# Supplementary Note: Substitution Effects in an Antibody Fv Modelled Against a DUF2442 Domain-Containing Protein

The target is a DUF2442 domain-containing protein from *Algoriphagus*; the binder is an antibody Fv with a heavy chain (HC) and a light chain (LC).

Target sequence: MERVKKIELIREKTIEFEFSDGSKSQIDFDKFLGDSTLTNPLNQSDYFAQVKIYEDGRGIYWPNGLDFCADFLKRSSFDIHISQFQAT
Starting design, HC and LC: VH: EVQLVESGGGLVQPGGSLRLSCATSGFIFRYKEMSWVRQPPGKALEWLGFINPPSKGSTTEYSASVKGRFSISRDNSQSILYLQMNTLRAEDSATYYCARSSTGNDELDYWGQGTSVTVSS VL: DIVMTQSPSSLAVSAGEKVTMSCKSSQSVIDDDDGSNDLAWYQQKPGQSPKLLIYWASTRDSGVPDRFTGSGSGTDFTLTINGVQAEDLAVYYCKQYYSGSTFGGGTKLELK

Residues are numbered sequentially along each chain, not by an antibody scheme. All structures here are computed, not measured, and every effect described rests on how a structure prediction model scores the interface. Whether any of these designs binds in reality is unknown.

The modelled site combines a target strand running from Lys5 to Arg11, the neighboring Glu12 and Glu18, a helical patch of Ser45, Asp46, Ala49 and Gln50, and a loop from Val51 to Glu55. It is a mixed surface: acidic and basic residues sit close together, with apolar ones such as Ile7, Leu9 and Ile53 among them.

In the starting design, HC Arg30 pairs with target Asp46, HC Lys32 and HC Arg100 with Glu8, HC Asp106 with Lys52, and HC Asp109 with Lys6. HC Tyr31 rests against Leu9 and Ala49. On the light chain, Trp56 covers Ile53, Tyr54 and Glu55, Ser62 hydrogen-bonds to Glu18, and the Tyr55 side chain hydrogen-bonds to the backbone of Lys5. Each mutant below is compared with the current lead, which at first is this design.

## 1. HC aspartate 109 to leucine

The first mutant carries HC aspartate 109 to leucine, in CDR-H3, and is predicted to bind worse. In the current lead, Asp109 forms a salt bridge with target Lys6, although it also lies near the like-charged Glu8. With leucine, the model no longer settles on a reliable placement, so no replacement contact can be read. Leucine has no charge to offer Lys6, which probably contributes. The starting design remains the lead.

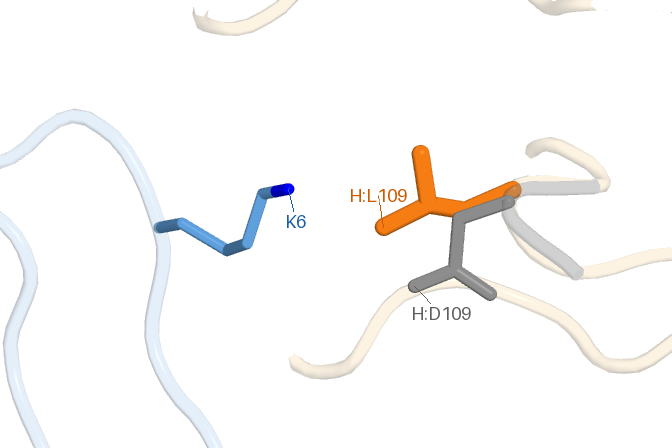
Close-up of HC aspartate 109 to leucine with target Lys6; the old side chain is gray, the new one orange and the target blue. Here and below, any dashes link polar atoms that lie close in one sampled model; the text counts only contacts that most of the models share.

## 2. HC tyrosine 31 to glutamate

The substitution of HC tyrosine 31 to glutamate, in CDR-H1, is disfavored by the calculation. Tyr31 lies against target Leu9 and Ala49, both apolar. The glutamate mutant yields no dependable arrangement of the complex. A plausible reason is that a charged side chain is a poor substitute for an aromatic ring on an apolar patch, all the more with the acidic Asp46 nearby. Tyr31 is kept.

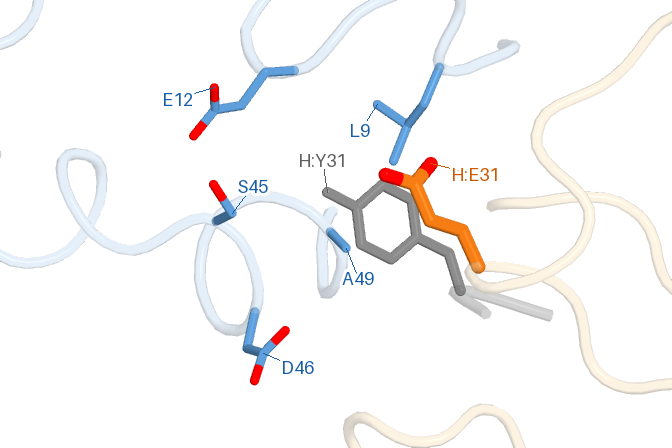
Close-up of HC tyrosine 31 to glutamate with target Leu9, Glu12, Ser45, Asp46 and Ala49.

## 3. HC glycine 104 to methionine

HC glycine 104 to methionine, in CDR-H3, makes the design much less likely to bind, by the model. Gly104 only grazes target Ile7, Val51, Lys52 and Ile53, but it is close to all of them. Once methionine is introduced, the predicted interface is no longer well defined. The likely issue is size: glycine has no side chain, and methionine brings a long one into a place already bordered by the target. The lead is unchanged.

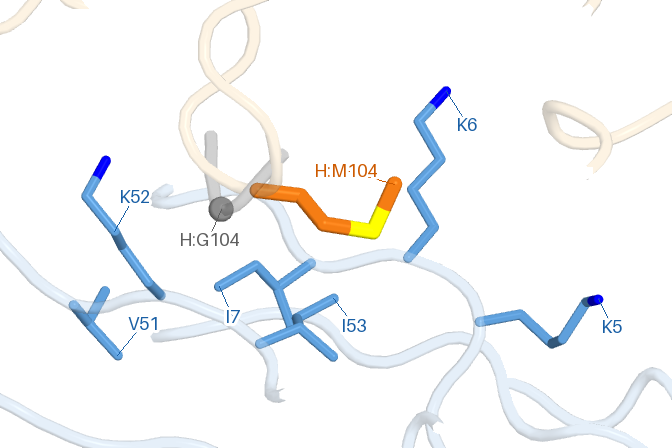
Close-up of HC glycine 104 to methionine with target Lys5, Lys6, Ile7, Val51, Lys52 and Ile53.

## 4. HC isoleucine 28 to methionine

With HC isoleucine 28 to methionine, in CDR-H1, the mutant is predicted to bind better, and it becomes the current lead. Ile28 contacts only target Arg11. Met28 reaches Leu9, Ile10, Arg11 and Glu12, and the neighboring HC Tyr31 gains contact with Glu12 and Ser45. The longer, flexible, still apolar side chain may simply cover more of the strand.

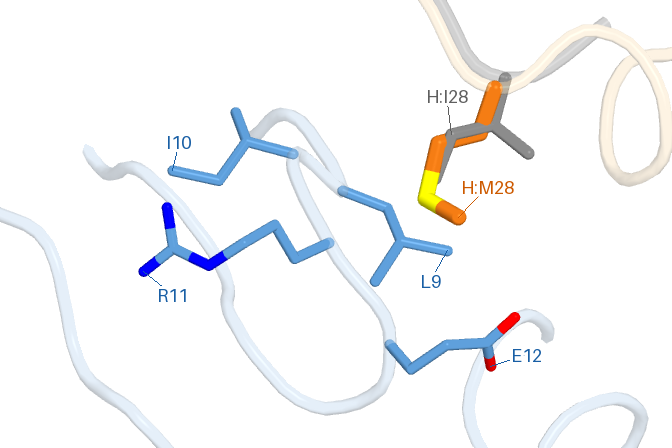
Close-up of HC isoleucine 28 to methionine with target Leu9, Ile10, Arg11 and Glu12.

## 5. HC serine 55 to glycine

HC serine 55 to glycine, in CDR-H2, is strongly favored by the calculation and joins Met28 in the current lead. Ser55 sits against target Asp46; Gly55 scarcely meets it. Nearby, HC Lys56 now lies against Gln50. One new contact in exchange for a weakened one does not account for so large a gain. Removing a side chain may let the loop settle differently, but that is only a possibility.

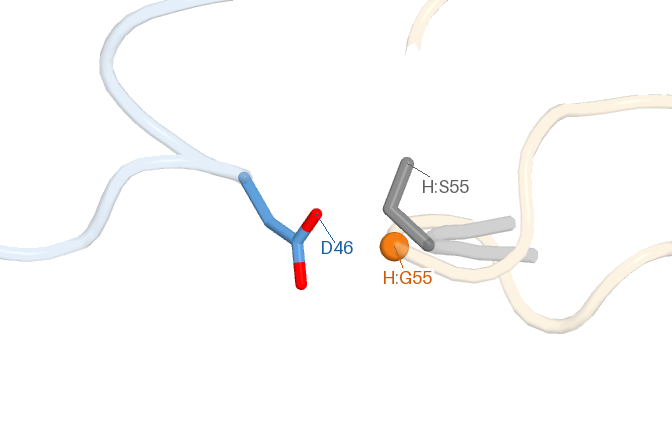
Close-up of HC serine 55 to glycine with target Asp46.

## 6. LC tyrosine 98 to asparagine

The substitution of LC tyrosine 98 to asparagine, in CDR-L3, leaves predicted binding essentially unchanged. Neither residue holds a lasting contact with the target, so exchanging an aromatic side chain for a small polar one has little to disturb directly. The mutant is not adopted, and Tyr98 stays.

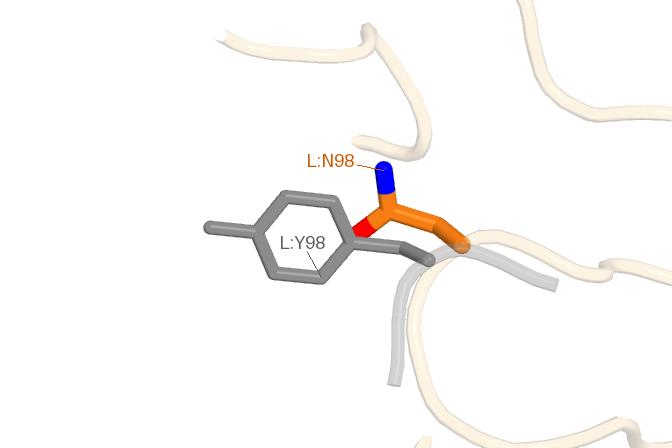
Close-up of LC tyrosine 98 to asparagine, with no target residue near enough to be drawn.

## 7. HC arginine 30 to lysine, HC aspartate 106 to tyrosine, LC aspartate 34 to histidine

This mutant combines HC arginine 30 to lysine (CDR-H1), HC aspartate 106 to tyrosine (CDR-H3) and LC aspartate 34 to histidine (CDR-L1). Together they are predicted to bind worse. Arg30 gives up its salt bridge with target Asp46, and Lys30 merely brushes Glu12, even though the positive charge is retained. Tyr106 rests on Lys52, where Asp106 had been only lightly in touch. LC Asp34 loses a faint contact with Tyr61. The missing Asp46 pairing may matter most, but the three effects cannot be separated. None is carried forward.

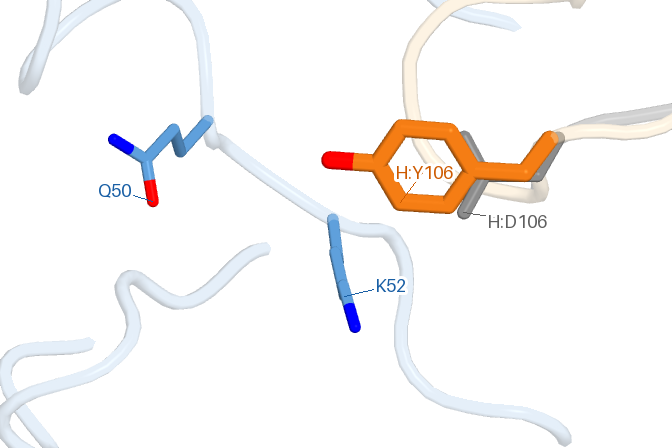
Close-up of HC aspartate 106 to tyrosine with target Gln50 and Lys52.

## 8. HC methionine 28 to valine, HC lysine 32 to histidine, HC proline 53 to histidine

Here HC methionine 28 to valine and HC lysine 32 to histidine, both in CDR-H1, come with HC proline 53 to histidine in CDR-H2. The combination is far less likely to bind, by the model. Val28 keeps only Ile10 of the four target residues Met28 covers. His32 loses the Lys32 salt bridge with Glu8, while His53 gains slight contact with Asp46 and Gln50. HC Tyr31 also loses its contacts with Glu12 and Asp46, though HC Thr103 gains Leu9. The shorter valine probably covers less surface, but no single substitution can be blamed. The lead stands.

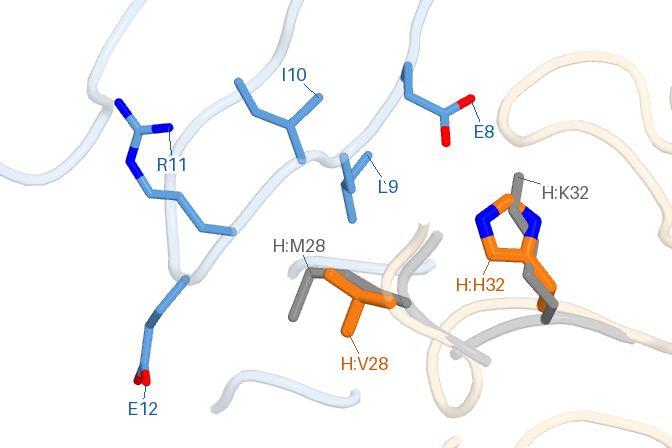
Close-up of HC methionine 28 to valine and HC lysine 32 to histidine with target Glu8, Leu9, Ile10, Arg11 and Glu12.

## 9. LC serine 62 to aspartate

LC serine 62 to aspartate, in CDR-L2, is disfavored by the calculation. Ser62 hydrogen-bonds to target Glu18. Asp62 instead sets a negative charge close to that glutamate, while forming a salt bridge with Lys24. HC Lys56 also comes near the like-charged Lys52. Repulsion from Glu18 could outweigh the new pairing. Ser62 is retained.

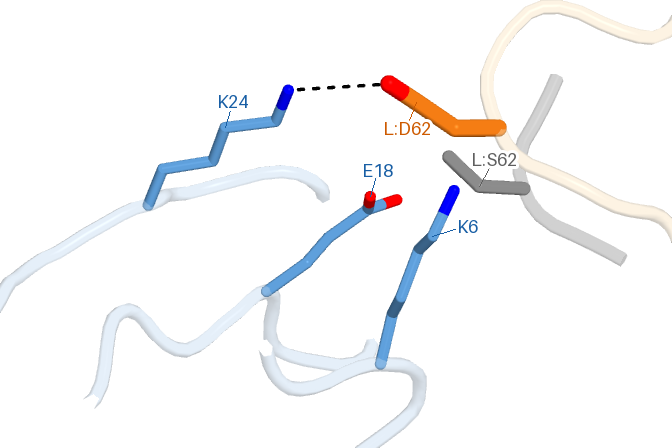
Close-up of LC serine 62 to aspartate with target Lys6, Glu18 and Lys24.

## 10. HC lysine 32 to histidine, HC proline 53 to glutamine, LC tyrosine 55 to leucine

HC lysine 32 to histidine (CDR-H1), HC proline 53 to glutamine (CDR-H2) and LC tyrosine 55 to leucine (framework) are tested together. The mutant is predicted to bind better, and all three substitutions enter the current lead. The contacts do not readily show why. His32 loses the salt bridge with target Glu8, Leu55 loses the hydrogen bond to the Lys5 backbone, and HC Lys56 approaches the like-charged Lys52. The one direct gain is Gln53, which lightly touches Asp46, Ala49 and Gln50. Credit cannot be divided among the three.

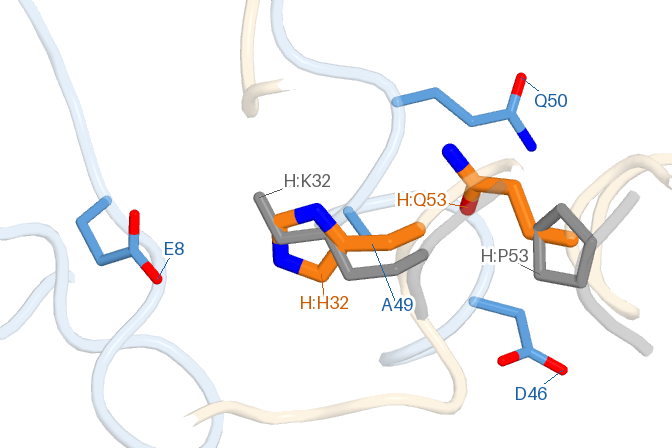
Close-up of HC lysine 32 to histidine and HC proline 53 to glutamine with target Glu8, Asp46, Ala49 and Gln50.

## 11. LC threonine 59 to phenylalanine

LC threonine 59 to phenylalanine, in CDR-L2, is neither favored nor disfavored to any real degree. Thr59 just touches target Glu55, whereas Phe59 lies over Lys5. HC Asp109 gains contact with Lys6 and LC Ser36 with Glu55, but LC Arg60 now sits near the like-charged Lys5. These gains and that cost may roughly cancel. Thr59 remains in the lead.

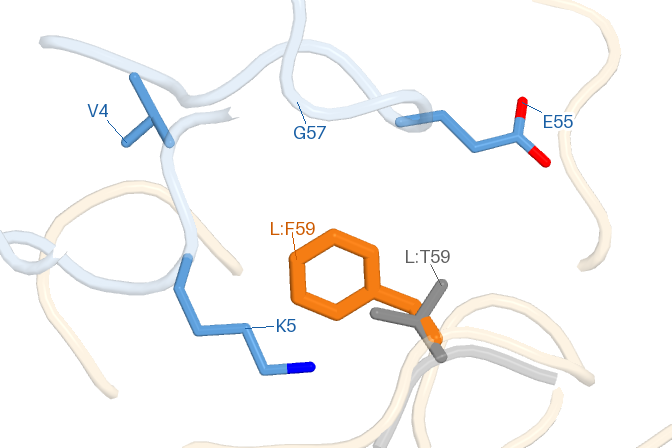
Close-up of LC threonine 59 to phenylalanine with target Val4, Lys5, Glu55 and Gly57.

## 12. LC arginine 60 to histidine

By the model, LC arginine 60 to histidine, in CDR-L2, performs about as well as the current lead. Before and after, the backbone of residue 60 hydrogen-bonds to target Lys5. Because that contact does not come from the side chain, the substitution can plausibly leave it intact. Arg60 is kept.

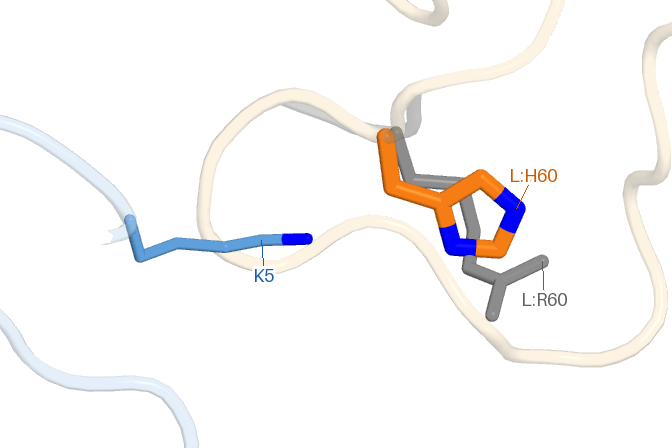
Close-up of LC arginine 60 to histidine with target Lys5.

## 13. HC tyrosine 31 to glutamate, in the newer lead

HC tyrosine 31 to glutamate is tried again, now in the improved background, and is predicted to bind far worse. Tyr31 here contacts target Leu9, Glu12, Ser45, Asp46 and Ala49, and hydrogen-bonds to Glu12. With Glu31, the model again finds no trustworthy placement. Losing the aromatic ring and adding a negative charge near Glu12 and Asp46 would both be expected to hurt. Tyr31 stays.

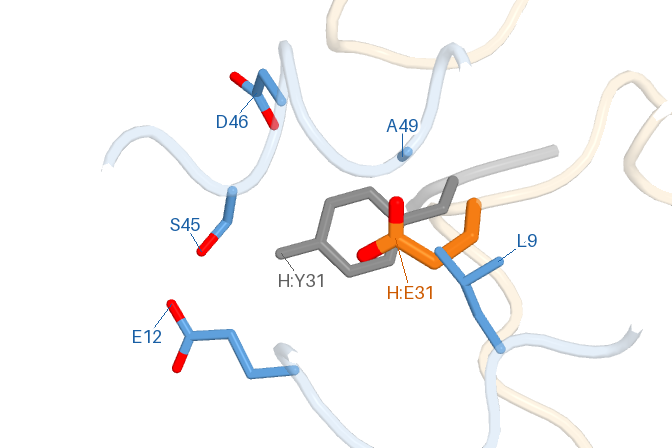
Close-up of HC tyrosine 31 to glutamate in the newer lead, with target Leu9, Glu12, Ser45, Asp46 and Ala49.

## 14. HC histidine 32 to tyrosine, HC aspartate 106 to leucine, LC serine 62 to asparagine

This mutant joins HC histidine 32 to tyrosine (CDR-H1), HC aspartate 106 to leucine (CDR-H3) and LC serine 62 to asparagine (CDR-L2). The set is heavily disfavored by the calculation. Tyr32 gains hydrogen bonds to target Glu8 and the Leu9 backbone, and Asn62 keeps the one to Glu18 but loses contact with Lys6. Leu106 cannot maintain the Asp106 salt bridge with Lys52. Elsewhere, HC Asp109 and LC Asp61 both lose salt bridges with Lys6, and HC Tyr31 leaves Glu12; HC Thr103 gains Leu9. Lost charge pairing is the likeliest common thread, though the individual shares are unresolved. The lead is unchanged.

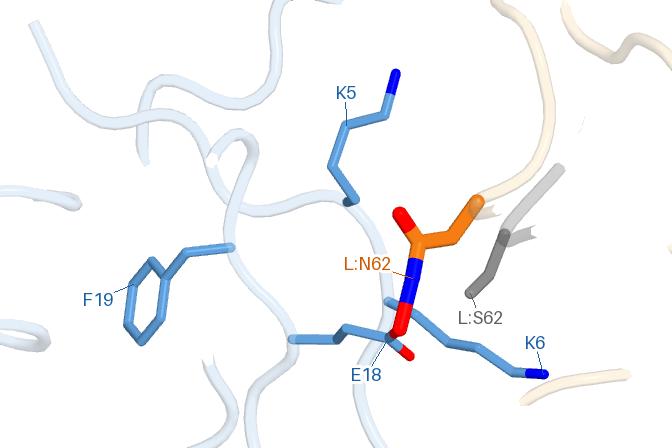
Close-up of LC serine 62 to asparagine with target Lys5, Lys6, Glu18 and Phe19.

## 15. HC phenylalanine 27 to leucine

HC phenylalanine 27 to leucine, in CDR-H1, makes almost no difference to predicted binding. Phe27 has only marginal contact with target Glu8, and Leu27 has none that lasts. With so little contact at stake, a near-neutral result is unsurprising. Phe27 is retained.

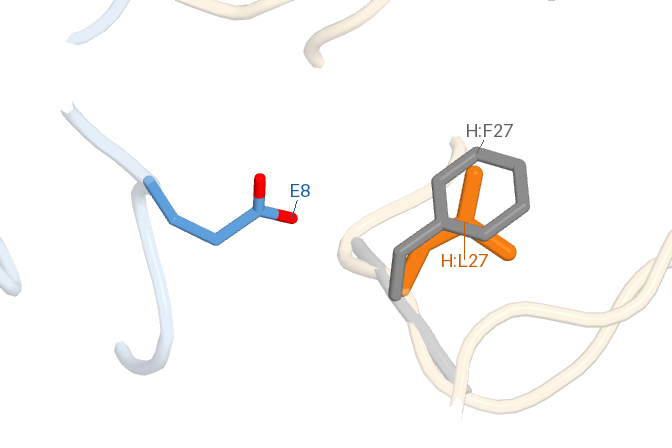
Close-up of HC phenylalanine 27 to leucine with target Glu8.

## The best design and what the target wants

The best design is the lead from mutant 10. It carries HC Met28, His32, Gln53 and Gly55 with LC Leu55, and is predicted to bind far better than the starting design.

Final design, HC and LC: VH: EVQLVESGGGLVQPGGSLRLSCATSGFMFRYHEMSWVRQPPGKALEWLGFINQPGKGSTTEYSASVKGRFSISRDNSQSILYLQMNTLRAEDSATYYCARSSTGNDELDYWGQGTSVTVSS VL: DIVMTQSPSSLAVSAGEKVTMSCKSSQSVIDDDDGSNDLAWYQQKPGQSPKLLILWASTRDSGVPDRFTGSGSGTDFTLTINGVQAEDLAVYYCKQYYSGSTFGGGTKLELK

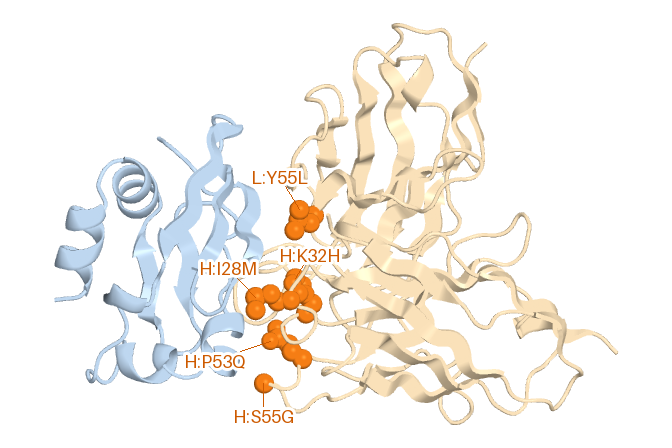
The whole final complex, with the target pale blue, the binder pale orange, and the side chains that differ from the start shown as orange spheres.

The predictions favor a binder that covers the apolar parts of this site and matches its charges one by one. At HC 31 they favor tyrosine, which spans target Leu9, Ala49 and the acidic residues beside them; glutamate fails there in both backgrounds. At HC 28 a long apolar side chain is preferred: methionine improves on isoleucine, and valine appears only in a losing combination.

Near Lys6 and Lys52, the predictions favor acids. HC Asp109 is supported by a single substitution. HC Asp106 is supported less firmly, since both of its replacements came with other changes. HC Arg30, facing Asp46, is likewise backed only by a combined mutant. At LC 62, beside Glu18, small and uncharged serine is preferred to aspartate, while asparagine has not been judged alone.

Two HC positions favor glycine: 104, where methionine is strongly disfavored, and 55, where losing serine brings a large gain that the contacts leave unexplained. HC Lys32 appears dispensable, as histidine replaces it in the best design, but the benefit of that combined step cannot be assigned to HC 32, HC 53 or LC 55. The substitutions tried at HC 27 and at LC 59, 60 and 98 change little. HC Arg100, which pairs with Glu8, and LC Trp56, which lies on Ile53 and Glu55, hold contacts in the final model but are untested.

What to avoid, on these predictions, is an acid facing Glu12, Glu18 or Asp46 without a clear gain elsewhere, a bulky side chain at HC 104, and the loss of the acids that meet Lys6 and Lys52.